Student: The target is a helix-turn-helix transcriptional regulator from Endozoicomonas atrinae, and the binder is a 65-residue minibinder.

Target sequence: MITVKGNKYELDCLQVTPRQAEFIILLAEGHSQRQIAAMNGVSYQAVTARLSVVKEKLQANNAVEIVAICFAEGWMRKIQEETHG

Starting design: SRIERFASKVISRAEKNGKVEDLKKQVKEALEMLKDEKNSQAVIKALEIAFDKLEKLKKKLEKKS

Folding the sequences together gives this model.
């Protein structure tokens, strides 16, 4: 099982790919889909298309529900704070 | 209503596996985790709706019919 880690949250890739998990984490951290596109060097449409695949897979109606499902299922959680210099 | 449909599917799967209390606990922990996050208000609302449905489902299971 692969776990993708962001700044605040990590997501277990049980139902989504690691690339999809990267986008979901950025949504949970408060970024818009346009910001996600800029951050990843892709078009806005590429982000919306990838999230549409996730929406169909999880039977979610929007990006907010995707994030909510991930938290509710226990796939997503806060990263435990570690000491980094 | 789409949020309700989504929540019902997840809850139904948890009910069949006997994991309603586990899912309810996970949703409550997620709400506590996110209450300090100003950017997560839409997610918080979705989780509150899921939690409410889990509570209603639990009450239905406790009723004899």
């Amino acid at each position: 099982m692969i776990t993708v880690k962001g700044n605040k949250y990590e997501l277990d890739c049980l139902q989504v790919t690691p690339r999809q998990a990267e986008f979901i984490i950025l949504l949970a951290e408060g970024h818009s889909q346009r910001q996600i596109a800029a951050m990843n060097g892709v078009s806005y449409q590429a982000v919306t298309a990838r999230l549409s695949v996730v929406k169909e897979k999880l039977q979610a109606n929007n990006a907010v529900e995707i994030v909510a499902i991930c938290f509710a299922e226990g796939w997503m959680r806060k990263i435990q704070e570690e000491t980094h210099g | 209503s789409r949020i309700e449909r989504f929540a019902s599917k997840v809850i139904s799967r948890a009910e069949k596996n006997g994991k309603v209390e586990d899912l309810k606990k996970q949703v409550k922990e997620a709400l506590e985790m996110l209450k300090d996050e100003k950017n997560s208000q839409a997610v918080i609302k979705a989780l509150e709706i899921a939690f409410d449905k889990l509570e209603k489902l639990k009450k239905k299971l406790e009723k004899k019919s």

How does this design sit on the target?

Tutor: All structures and binding effects here are predicted by computation, with no experimental measurements behind them. The binder uses three helices. On the first, I3 and F6 rest against target E65 and I69. On the second, L23, V27, A30, M33 and L34 gather around target F71 and A72. On the third, A42, V43 and L47 cover a hydrophobic helical face made of target V64, V67, A68, F71 and A72. A binder loop adds a salt bridge from E37 to target K8.

Student: With that as the baseline, what does A42->Q/L47->K in the third helix do?

Tutor: Predicted binding is weaker. Binder A42 lies against target V64, and L47 against target A68, F71 and A72. With both replacements, the model cannot place the binder reliably. Polar and charged side chains probably suit this greasy surface poorly, though this step cannot apportion the blame.

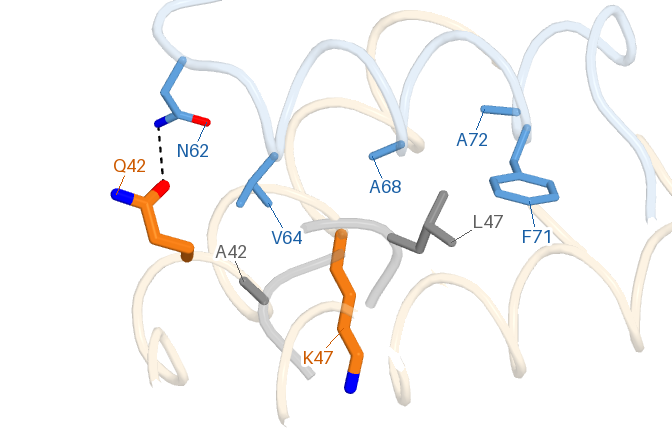
A42->Q/L47->K near target V64, A68, F71 and A72, with old side chains gray, new ones orange and target residues blue. Dashes in these pictures mark polar contacts in a single prediction; the text follows the consensus of the predictions, so the two can differ.

Student: What about M33->Y in the second helix?

Tutor: It underperforms in silico. Binder M33 fits against target F71, R77 and K78, with a backbone hydrogen bond to K78. The tyrosine variant has no dependable arrangement to inspect, but a rigid ring may fit badly where a flexible chain can adapt.

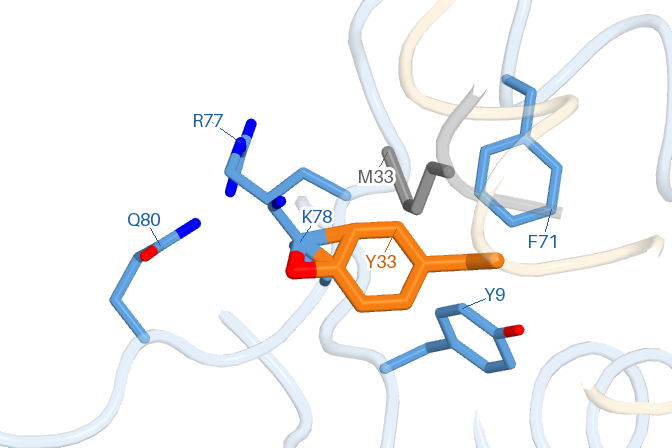
M33->Y beside target F71, R77 and K78.

Student: And R2->Y in the first helix?

Tutor: Predicted affinity decreases. Binder R2 touches target N61 and forms a backbone hydrogen bond with it. Tyrosine could in principle keep a backbone bond, and the variant's placement is uncertain, so the contacts leave this loss unexplained.

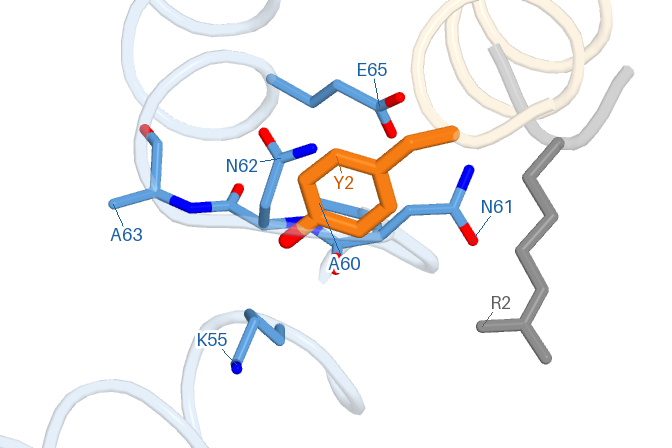
R2->Y, overlaid on the earlier design's pose, near target N61 and E65.

Student: How does F6->Y, a turn further along, fare?

Tutor: The design is less likely to bind, by the model. Binder F6 leans on target I69. Tyrosine adds a hydroxyl that may be costly to bury there, although there is no trustworthy pose to confirm this.

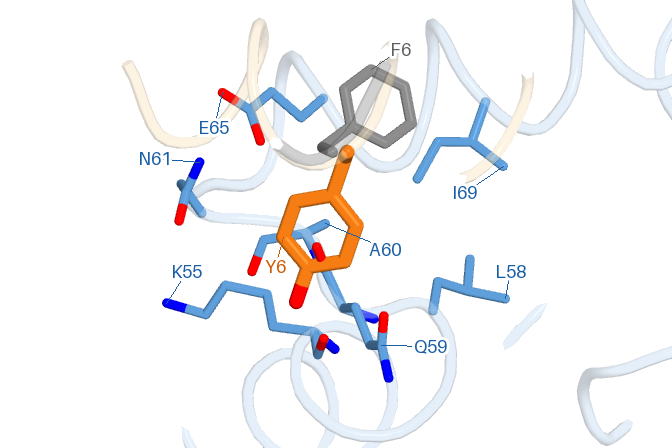
F6->Y, overlaid on the earlier design's pose, near target L58, E65 and I69.

Student: What happens with L47->A?

Tutor: Binding is predicted to be weaker, and the binder has no clear position. Alanine is still nonpolar, but probably too short to span target A68, F71 and A72 as leucine does.

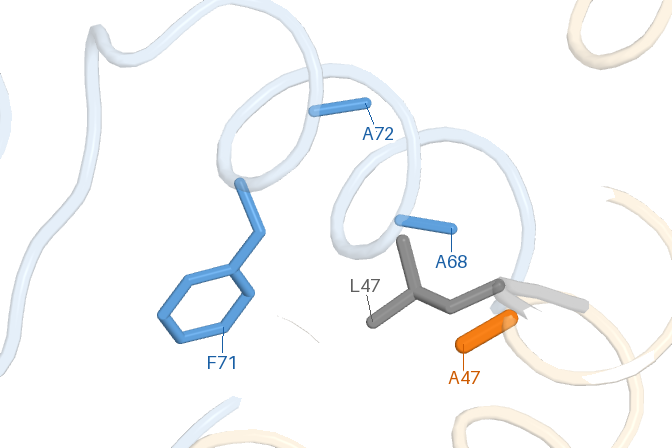
L47->A facing target A68, F71 and A72.

Student: And L47->I?

Tutor: This also underperforms in silico, again without a reliable placement. Isoleucine matches leucine in size but branches nearer the backbone, which suggests that the patch around target A68 is sensitive to shape as well as hydrophobicity.

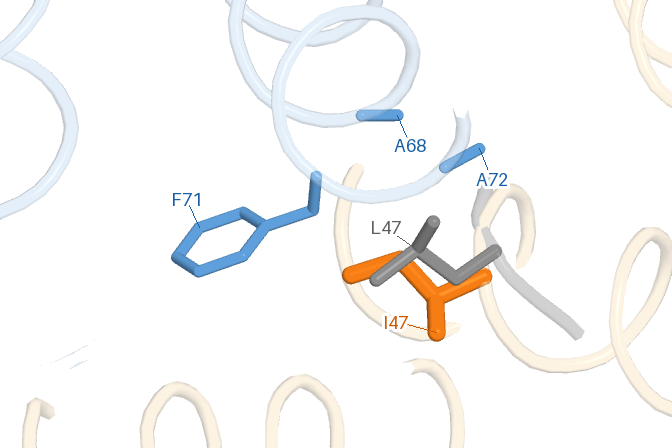
L47->I facing target A68, F71 and A72.

Student: What does E37->S do in the loop?

Tutor: It lowers predicted affinity. The variant's contacts are uncertain, but a short, neutral serine cannot reproduce the salt bridge from binder E37 to target K8, which plausibly accounts for the loss.

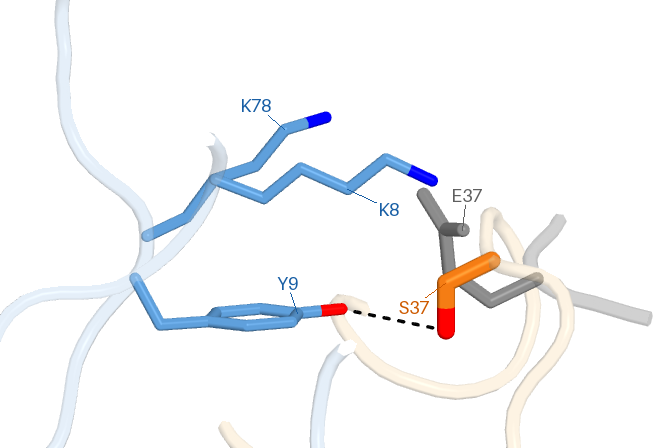
E37->S near target K8, Y9 and K78.

Student: How about N39->Q/L47->F, in the loop and third helix?

Tutor: The model finds binding less likely, so the starting design remains the baseline. Binder N39 sits against target G30, and L47 against the hydrophobic face. Both replacements add bulk, and no convincing complex emerges. Either could crowd its site.

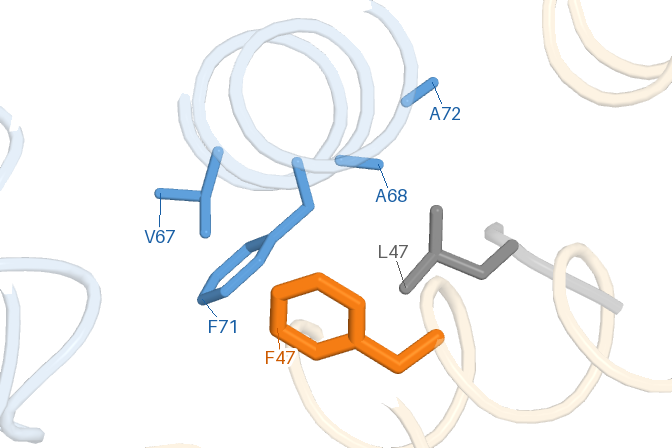
The L47->F replacement beside target V67, A68, F71 and A72.

Student: What comes of Q26->N in the second helix?

Tutor: Predicted binding is stronger, and this becomes the baseline. Binder Q26 only grazes target F71, A72 and G74. Asparagine, one methylene shorter, hydrogen-bonds to the backbone of A72 and nestles against A72 and G74, so its amide seems to lie at a better distance. Elsewhere, binder F6 gains contact with target E65 and A68, and binder K19 forms a salt bridge with target E73, while binder R2 stops resting against target N61.

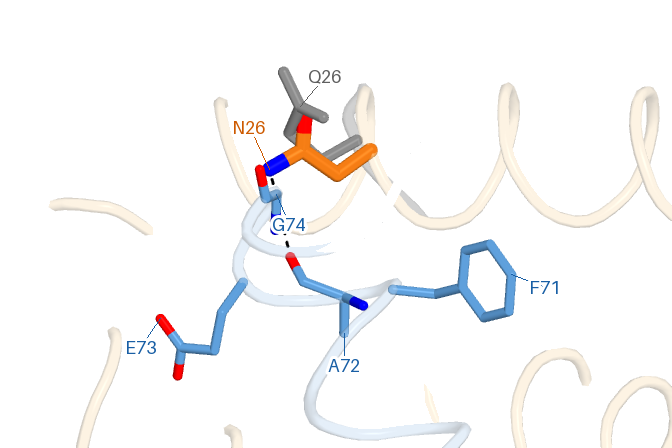
Q26->N beside target F71, A72, E73 and G74.

Student: And K9->R in the first helix?

Tutor: Predicted affinity is essentially unchanged, so lysine stays. In this baseline, binder K9 hardly reaches target Q59, whereas arginine lies against it and hydrogen-bonds to its backbone. An extra modelled bond need not bring a gain, perhaps because exposed polar groups give up bonds to water to form it.

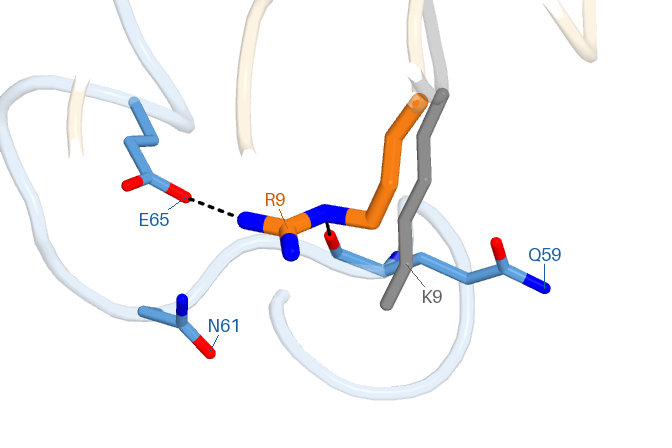
K9->R near target Q59, N61 and E65.

Student: What about L23->V in the second helix?

Tutor: It outperforms the baseline in silico and is carried forward. Binder L23 contacts target E73 in the baseline, while valine only brushes target A72. Binder L47 gains contact with target F71, and the bridge from binder K19 to target E73 disappears. A smaller side chain may let the helices settle differently, but the contacts give no clear explanation.

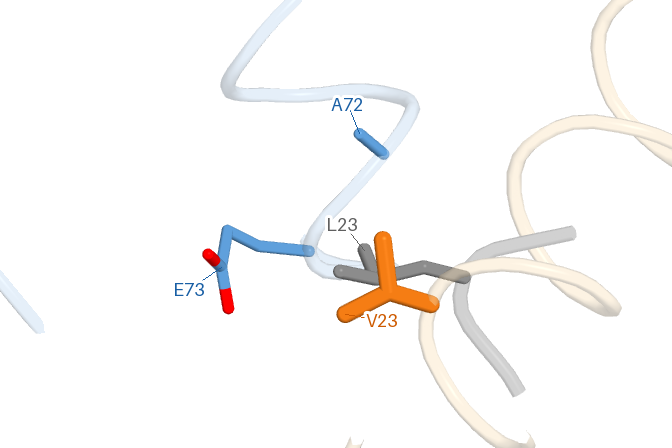
L23->V near target A72 and E73.

Student: How does A46->H in the third helix turn out?

Tutor: Predicted affinity increases greatly, making this the baseline. Binder A46 scarcely meets target V64 and A68, whereas histidine presses against V64, probably filling space that alanine leaves empty. Binder N26 also gains a hydrogen bond to the backbone of target E73, which may contribute, while binder L47 loses its contact with target F71.

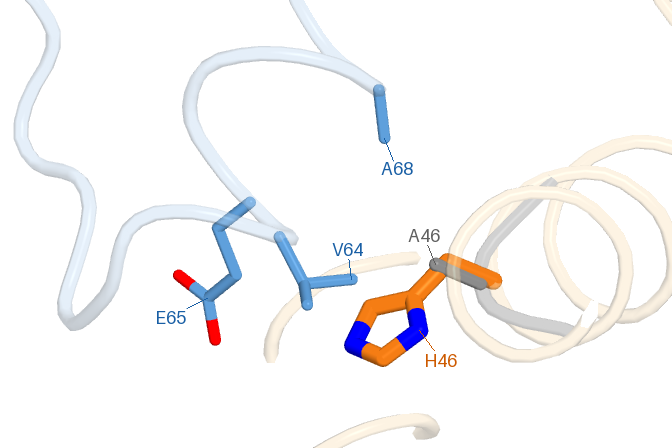
A46->H beside target V64, E65 and A68.

Student: What does V23->A do?

Tutor: Modelled binding is weaker, so valine stays. Both side chains only skim target A72, so direct contacts do not explain the difference. Binder L47 regains target F71, a contact that has now appeared in both a favorable and an unfavorable step, making it a poor guide.

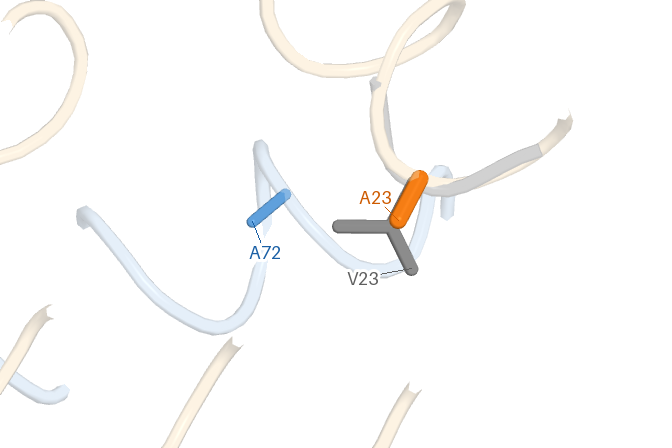
V23->A near target A72.

Student: And V43->A in the third helix?

Tutor: That design is far less likely to bind, by the model. Binder V43 sits among target V67, A68 and F71, and with alanine the binder no longer docks convincingly. Removing two methyl groups probably leaves a gap in the middle of the hydrophobic interface.

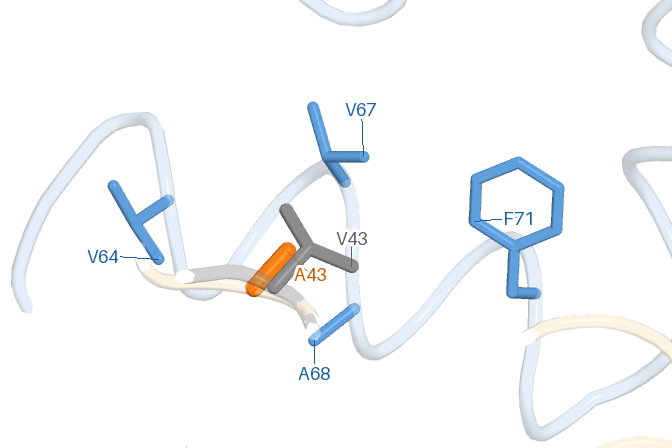
V43->A among target V64, V67, A68 and F71.

Student: What is the result of K9->R/M33->E?

Tutor: Predicted binding is stronger, and both replacements join the baseline. Binder K9 by now hydrogen-bonds to the backbone of target Q59; arginine keeps that bond and adds a salt bridge to target E65. Binder E33 gives up methionine's contacts with target F71 and R77, but lies along K78 and hydrogen-bonds to its backbone. A negative charge may suit that basic stretch. Arginine alone makes no difference on an earlier baseline, but it lacks the salt bridge there, so neither replacement can take sole credit.

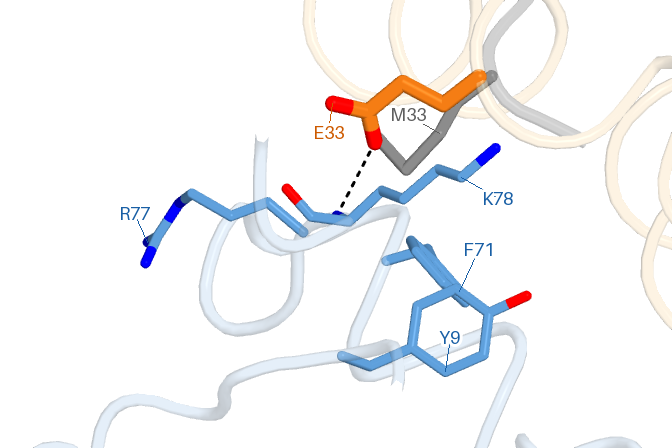
The M33->E replacement near target Y9, F71, R77 and K78.

Student: And E33->Q/E37->D?

Tutor: The pair performs about the same in silico, and the baseline stands. Binder Q33 keeps glutamate's contact and hydrogen bond with target K78. Binder E37 forms salt bridges with target K8 and K78, while aspartate keeps the K8 bridge and hydrogen-bonds to target Y9. This suggests that charge at position 33 is dispensable, although the two replacements could be offsetting each other.

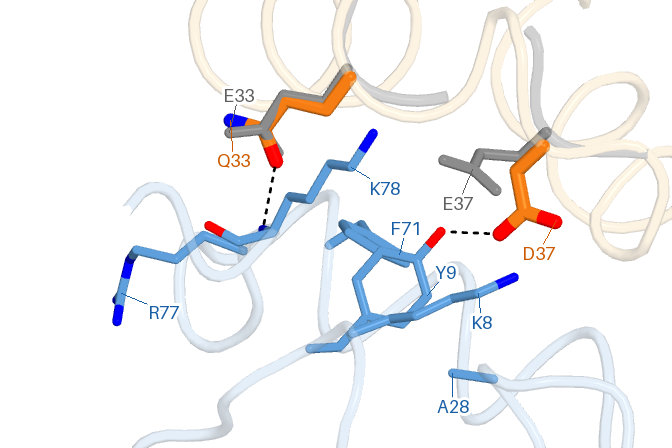
E33->Q/E37->D near target K8, Y9, R77 and K78.

Student: Which design comes out best overall?

Tutor: The one carrying K9->R/L23->V/Q26->N/M33->E/A46->H. Its predicted binding is far stronger than the starting design's, and its interface is modelled with confidence.

Final design: SRIERFASRVISRAEKNGKVEDVKKNVKEALEELKDEKNSQAVIKHLEIAFDKLEKLKKKLEKKS

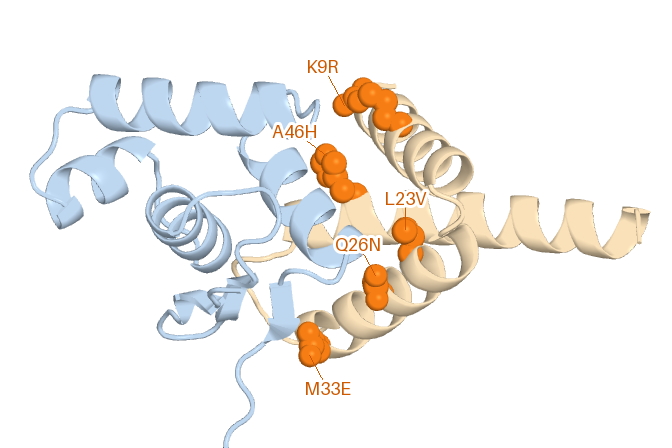
The whole final complex, with the target pale blue, the binder pale orange and side chains that differ from the start as orange spheres.

Student: So what does this target want from a binder?

Tutor: The predictions favor a closely fitted cover for the target helix running from V64 to A72. On the binder, that means valine at 43, leucine at 47, phenylalanine at 6, and histidine rather than alanine at 46 to reach target V64. Binder V27, A30 and L34 add nonpolar contacts, though they are never varied. At 23, valine is preferred to leucine or alanine, for unclear reasons.

Around that core, the predictions favor polar groups that meet target backbone or complementary charges. Binder N26 bonds to the backbone of target A72 and E73, and an acidic residue at 37 pairs with target K8. Binder R9 and E33 are favored together, reaching target E65 and K78 respectively, and glutamine may also serve at 33.

They argue against shrinking binder V43, changing the size or branching of L47, putting serine at 37, or placing tyrosine at 2, 6 or 33.